Editing a minibinder against a methyltransferase DNA binding domain

The target is a methylated-DNA-[protein]-cysteine S-methyltransferase DNA binding domain-containing protein.

Target sequence: MSPKASFRQRIEELMAQVPAGEVATYGDLAGLAGQANASRIVGGIAHFGDPDLPWHRLVNRFGGLASGFHGGREAQAQLLEAEGVHCTNHIVDNFEALRWRPGQLSDQERAR

Starting binder: SEEEEAFEYFLELFRRFLRRMLRQGVSGEEAIRMFMKLTFGDDDEDDEEFIEALLRVIKEVEA

Predicted starting complex, target first:
């Protein structure tokens, strides 16, 4: 394994894992990539990063959509709606239920 | 350090953005405001450290 996947690379790898129908926060990705206080840097990676990644599934800690998304919050909302993620006033409905939890150790195994 | 690496990448994103904005006649301070809005994170911090660093980048690029 490369010991030196950059923070940017780790963020992009995590973003690729968020499935359709779920969302993650900037802080979720920052913490999973090992830099819990770097949510704004994640925002920079999202805006300037690989356009083929599902950045529309990235929301703030309130489930709020990003004005910096290409095409604005309305474009982000349309992409989320197409995946069954409903938004009201550019905030994801039922946000905590749709929040992505990576499968390294499933919540079911921890909850037993 | 990995923290320094992540922060330096963020500054490099701004440096590229700033050069583009300056070519379009946008001031460095306005470029900071635009960049901070475009790179919106979880929004409960301390933007002061980021802003100070971006101001230093402006001095380097405009010099």
């Amino acid at each position: 394994m490369s010991p030196k996947a950059s923070f940017r690379q780790r963020i992009e790898e995590l973003m690729a894992q968020v499935p359709a129908g779920e969302v993650a926060t900037y802080g979720d990705l920052a913490g999973l990539a090992g830099q819990a206080n770097a949510s704004r840097i994640v925002g920079g990676i999202a805006h300037f990063g690989d356009p083929d990644l599902p950045w529309h599934r990235l929301v703030n800690r309130f489930g709020g959509l990003a004005s910096g998304f290409h095409g604005g919050r309305e474009a982000q909302a349309q992409l989320l709606e197409a995946e069954g993620v409903h938004c009201t006033n550019h905030i994801v409905d039922n946000f905590e239920a749709l929040r992505w939890r990576p499968g390294q150790l499933s919540d079911q195994e921890r909850a037993r | 350090s990995e923290e320094e690496e992540a922060f330096e990448y963020f500054l490099e994103l701004f440096r590229r953005f700033l050069r583009r904005m300056l070519r379009q006649g946008v001031s460095g301070e306005e470029a900071i405001r635009m960049f901070m809005k475009l790179t919106f994170g979880d929004d409960d911090e301390d933007d002061e450290e980021f802003i100070e660093a971006l101001l230093r980048v402006i001095k380097e690029v405009e010099a």

The structures and binding effects described here may be plausible, but all are computed predictions rather than measurements.

1. The first mutant combines A6I and D44E. Binder A6, in helix 1, rests against target F7, while D44, in a loop, has no steady partner. If we introduce both edits, we should see looser predicted binding. I6 reaches further, to target Q35 and I41, and E44 grazes target N60, but binder D47 loses its salt bridge to target R40. That loss may outweigh the gains, though neither edit can be singled out.

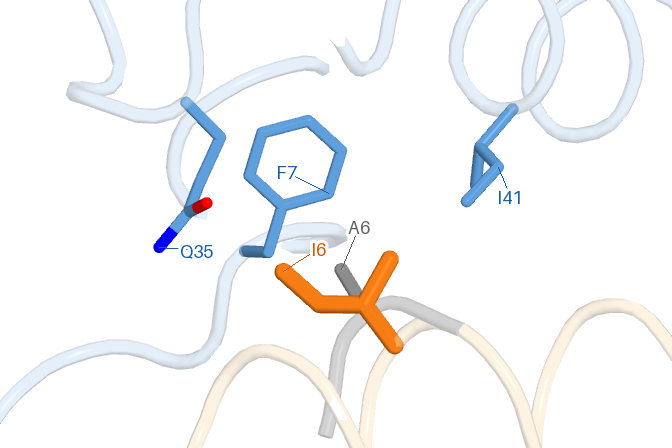
A6I beside target F7, Q35 and I41, with the old side chain gray, the new one orange and target residues blue. Here and below, any dashes link polar atoms that lie close in one sampled model; the description keeps to bonds found in a majority of the models.

2. Next come E2D and T39S. Binder E2 forms a salt bridge with target R10; T39, in helix 2, hydrogen-bonds to target R40 and lies against G43 and G44. This mutant's predicted affinity sinks below that of the parent, the best design so far. D2 keeps the bridge, but S39 only brushes the target. Threonine's methyl group probably helps fill the space over the two glycines, which have no side chains to offer.

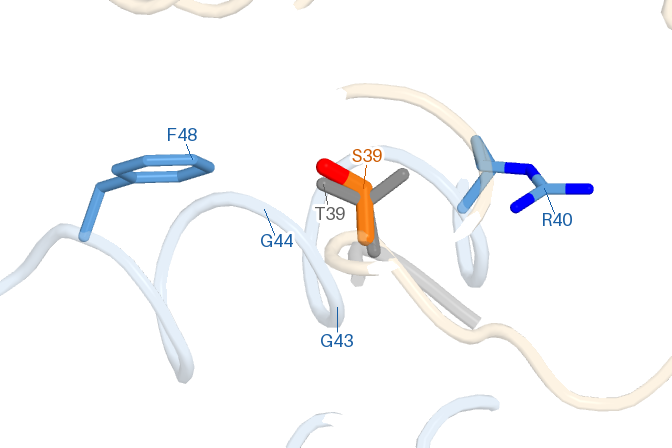
T39S with target R40, G43, G44 and F48.

3. L38F enlarges a helix 2 leucine that leans on target H47. The modeled complex suggests that the edit loosens binding relative to the parent. F38 still meets H47, but neighboring binder T39 loses a hydrogen bond to target R40, so the ring may nudge this end of the helix out of position.

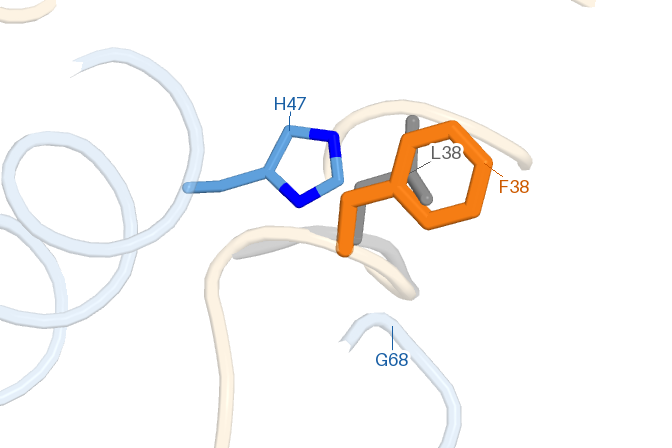
L38F near target H47 and G68.

4. E2L replaces the helix 1 glutamate paired with target R10. If tested, it is expected to come out about level with the parent. L2 settles against target F7, R10, G34 and Q35, and binder E5 gains a hydrogen bond to the backbone of target F7. These contacts plausibly offset the lost salt bridge, but the edit is not kept.

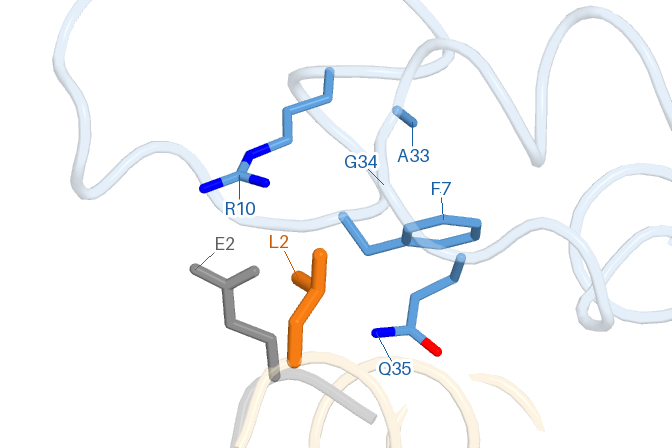
E2L among target F7, R10, G34 and Q35.

5. K37E reverses the charge of a helix 2 residue that skims target S67 and G68. The mutant is predicted to bind about as tightly as the parent, which stays in place. E37 makes the same faint contacts, so charge seems to matter little here.

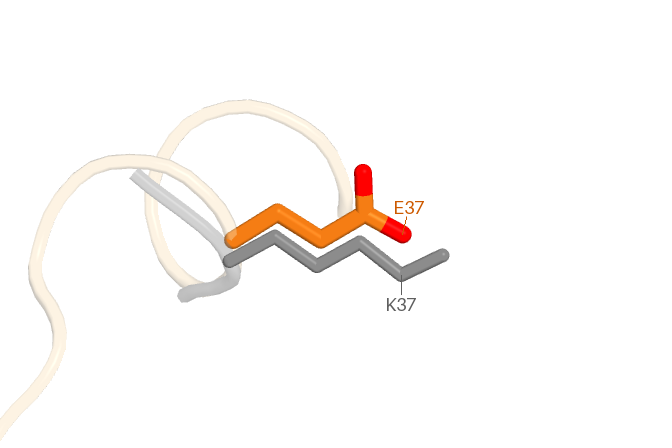
K37E, with no target residue close enough to draw.

6. Y9F removes the hydroxyl from a helix 1 tyrosine lying against target R8 and I45. If we make this edit, we can expect looser binding. F9 touches the same two residues, and the contacts do not explain the drop.

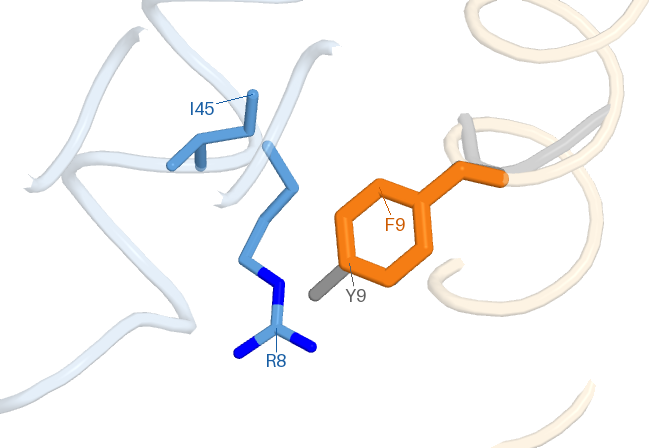
Y9F beside target R8 and I45.

7. L38W and F50D arrive together. Binder L38 sits against target H47, and F50, in helix 3, covers target R40 and I41. The mutant's computed affinity falls far below the parent's. No reliable bound arrangement emerges, so there are no new contacts to read. A bulky indole could crowd position 38, and aspartate could suit target I41 poorly, but the effects cannot be separated.

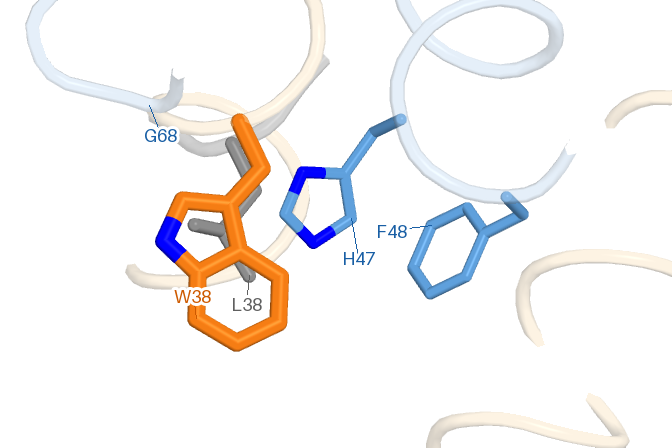
L38W with target H47, F48 and G68.

8. L38R puts a long, positively charged side chain in place of the leucine at target H47. Modeling suggests that this greatly loosens binding compared with the parent. The binder can no longer be placed with confidence. Together with L38F, this hints that the site prefers a medium-sized nonpolar residue.

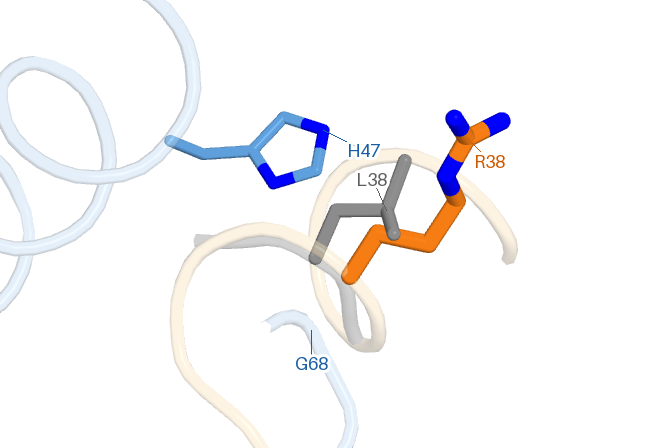
L38R laid onto the parent's pose, near target H47 and G68.

9. D47L removes the helix 3 carboxylate that forms a salt bridge with target R40. If tested, it is predicted to finish far behind the parent. How this mutant would dock is uncertain. In this parent, D47 may be an essential counterweight to the arginine's positive charge.

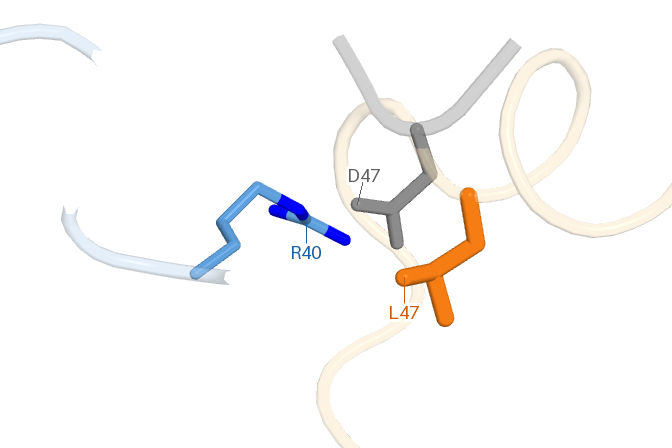
D47L beside target R40.

10. G41S and E45S both change the loop between helices 2 and 3. Binder G41 lightly contacts target Y26, S39, R40 and N60, while E45 has no lasting contact. The modeled complex binds more tightly than the parent, and both edits carry forward. S41 nestles against target Y26 and S39 and hydrogen-bonds to the latter, while S45 stays unengaged. The hydroxyl at 41 is a plausible cause, although neither edit is tried alone.

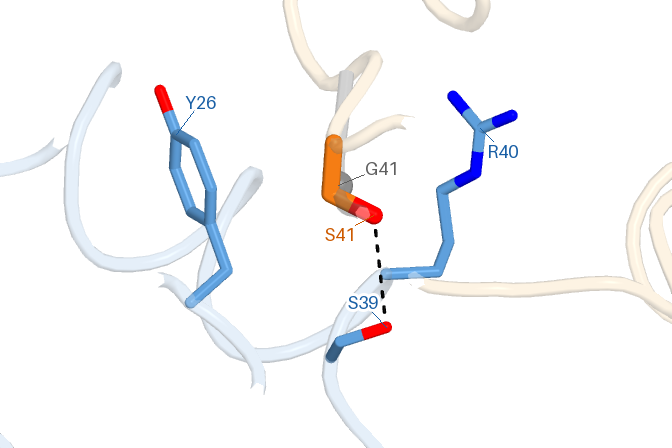
G41S with target Y26, S39 and R40.

11. T39S now appears by itself, trimming the threonine that bonds to target R40 and covers G43 and G44. If we introduce it, the prediction is much looser binding. Binder S39 makes only glancing contacts, and binder F10 loses touch with target G44. Serine retains a hydroxyl, so the missing methyl likely matters both for filling space and for orienting that hydroxyl.

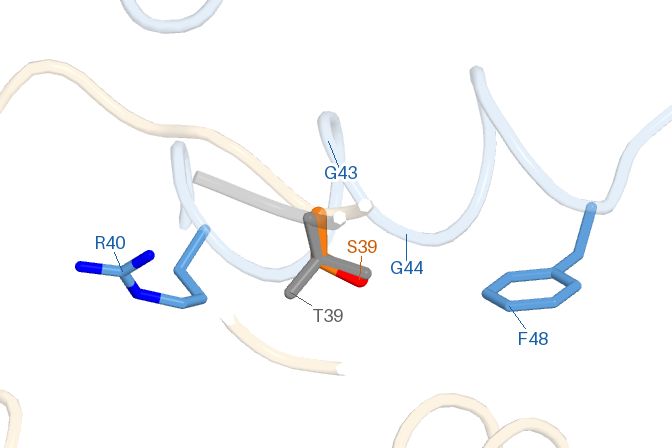
T39S alongside target R40, G43, G44 and F48.

12. F40D swaps out a loop phenylalanine that, in this parent, only grazes target Y26 and R40. The mutant's predicted affinity rises above the parent's, making it the new parent. D40 meets target Y26 and A66 and hydrogen-bonds to both the backbone and side chain of S67, which also bonds to binder K37's backbone. Binder T39 loses a hydrogen bond and S41 some packing, but a small acceptor seems to suit this polar patch better than a loosely held ring.

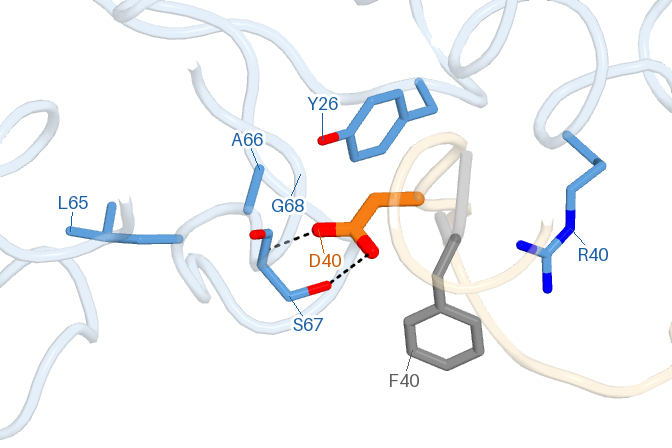
F40D among target Y26, R40, A66 and S67.

13. M36Q alters a helix 2 methionine that lies along target R40 and bonds to it through the backbone. The modeled complex points to weaker binding than the parent's. Q36 keeps the backbone bond but loses the packing, and binder S41 loses hydrogen bonds to target S39 and R40. Nonpolar methionine probably cradles the arginine better than an amide can.

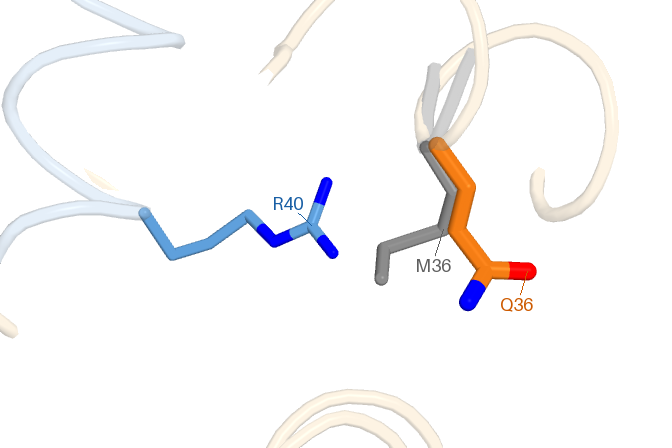
M36Q beside target R40.

14. This mutant pairs L13M with L38S. Binder L13, in helix 1, touches target G44 and F48, and L38 touches target H47. If the pair is tested, it is expected to trail the parent. M13 adds target I45 and S38 adds a backbone hydrogen bond to H47, but binder F10 slips off target G44. The leucines may simply fit better, though either edit could be responsible.

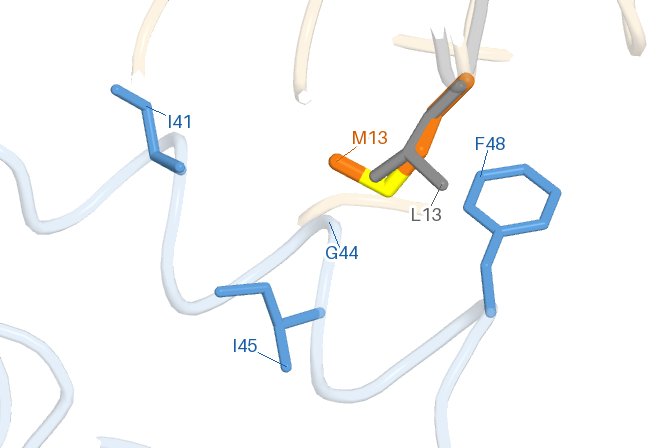
L13M with target I41, G44, I45 and F48.

15. K37H comes with D42Y. Binder K37 contacts target S67, while loop residue D42 bonds to the backbone of target Y26, G27 and R61. The resulting complex is computed to hold about as tightly as the parent, and neither edit is kept. H37 hydrogen-bonds to target S67; Y42 lies against target N60 and bonds to R61 and R73. Binder D40 exchanges several contacts for a salt bridge with target R40, so gains and losses may cancel.

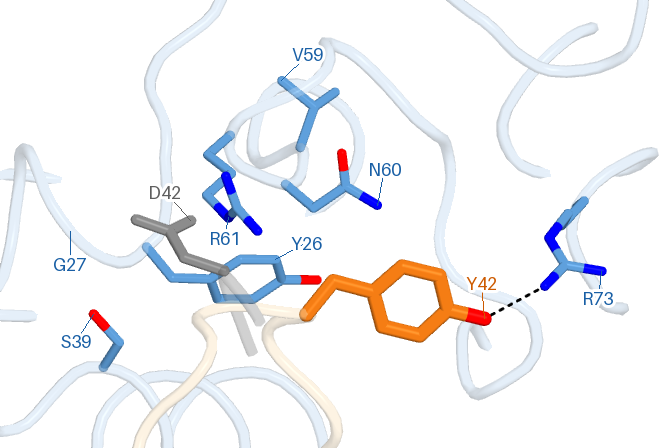
D42Y near target Y26, G27, N60, R61 and R73.

16. D42G removes that aspartate's side chain, which sits against target Y26, S39 and R61. If we introduce it, we should see tighter predicted binding, and this mutant becomes the parent. G42 makes just a backbone hydrogen bond to target R61. Binder D40 gains a salt bridge to target R40, T39 trades a backbone bond to that arginine for a side-chain one, and S41 replaces D40 against target Y26, while K37 loses its bond to target S67. Glycine's flexibility may let the loop settle more comfortably.

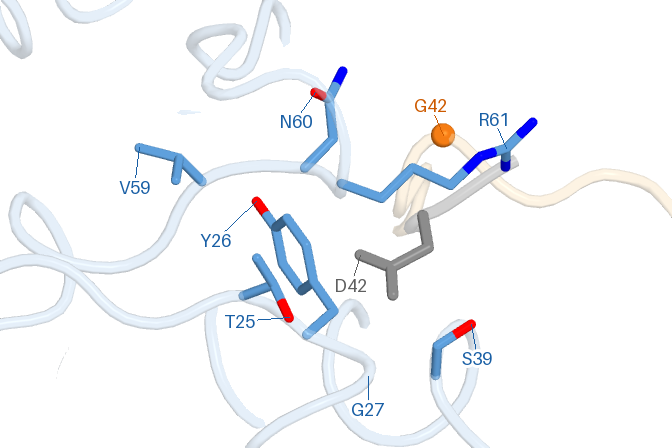
D42G with target Y26, G27, S39, N60 and R61.

17. D40L and D46T remove two loop charges. Binder D40 pairs with target R40, and D46 just reaches target N37. The mutant's modeled affinity drops below the parent's. L40 only skims target Y26, R40 and S67, and T46 has no steady partner, although binder T39 regains its backbone bond. The lost salt bridge is the likelier cause, but the edits are not separated.

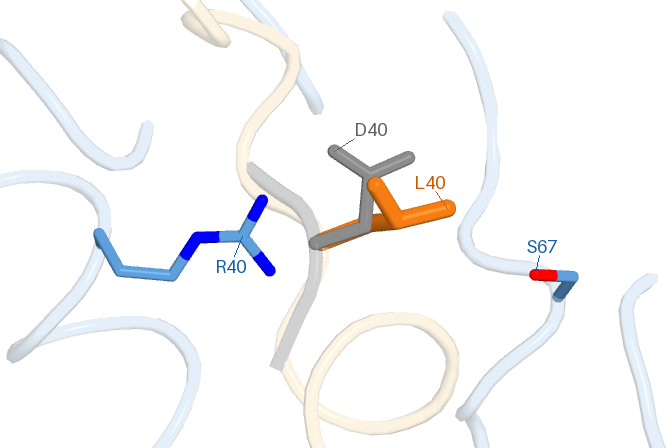
D40L near target R40 and S67.

18. F50E places a carboxylate where the helix 3 ring covers target R40 and I41. The modeled complex suggests a looser hold than the parent's. E50 forms a salt bridge with R40 but leaves I41, and binder S41 and G42 lose their hydrogen bonds to target S39 and R61. New contacts from binder F7 and D43 do not make up for it. As with the mutant carrying F50D, an acid seems a poor substitute for nonpolar cover.

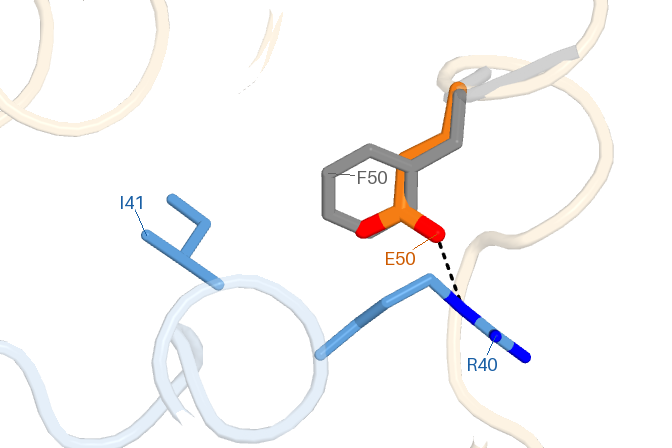
F50E beside target R40 and I41.

19. D47L returns on the current parent, again removing a salt bridge to target R40. If tested here, it is predicted to come out roughly level with the parent, so it is not kept. L47 hardly reaches the arginine, but binder D44 takes up a salt bridge with it. That substitute, along with binder D40, may explain why an edit so costly in mutant 9 is now tolerated.

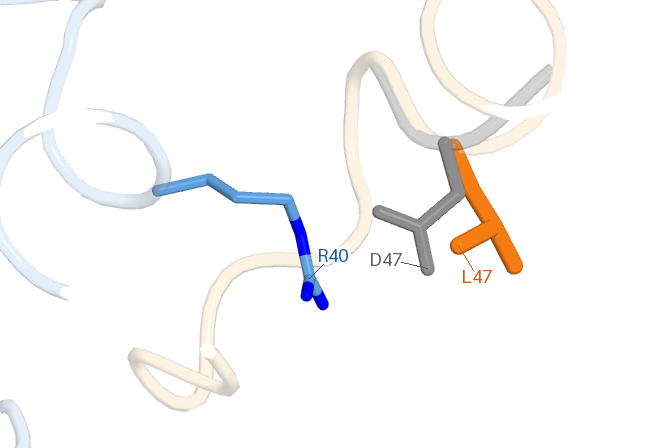
D47L with target R40.

The best design overall is mutant 16, which carries F40D, G41S, D42G and E45S and is predicted to bind far better than the start, with a confidently modeled interface.

Final binder: SEEEEAFEYFLELFRRFLRRMLRQGVSGEEAIRMFMKLTDSGDDSDDEEFIEALLRVIKEVEA

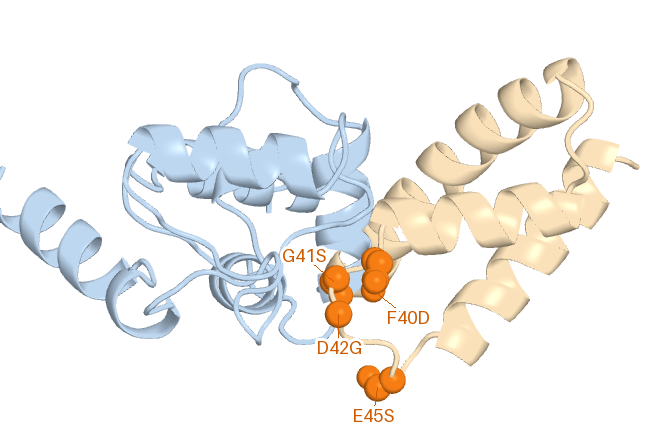
The whole final complex, with the target pale blue, the binder pale orange and side chains that differ from the start as orange spheres.

The predictions favor a binder that surrounds target R40 with nonpolar cover from M36, F10 and F50, a hydrogen bond from T39, and negative charge from D40 and D47. Along target residues G43 to F48, they favor keeping the binder's tyrosine at 9, threonine at 39 and leucine at 38, with L13, F17 and F35 against target F48. In the binder's loop, they prefer small residues: aspartate at 40, serine at 41 facing target Y26 and S39, and glycine at 42 beside target R61.

Binder positions 2 and 37 appear more forgiving. The predictions argue against shrinking T39, putting bulk or positive charge at 38, making 36 or 50 polar, and removing an acidic partner of target R40 unless another can take its place.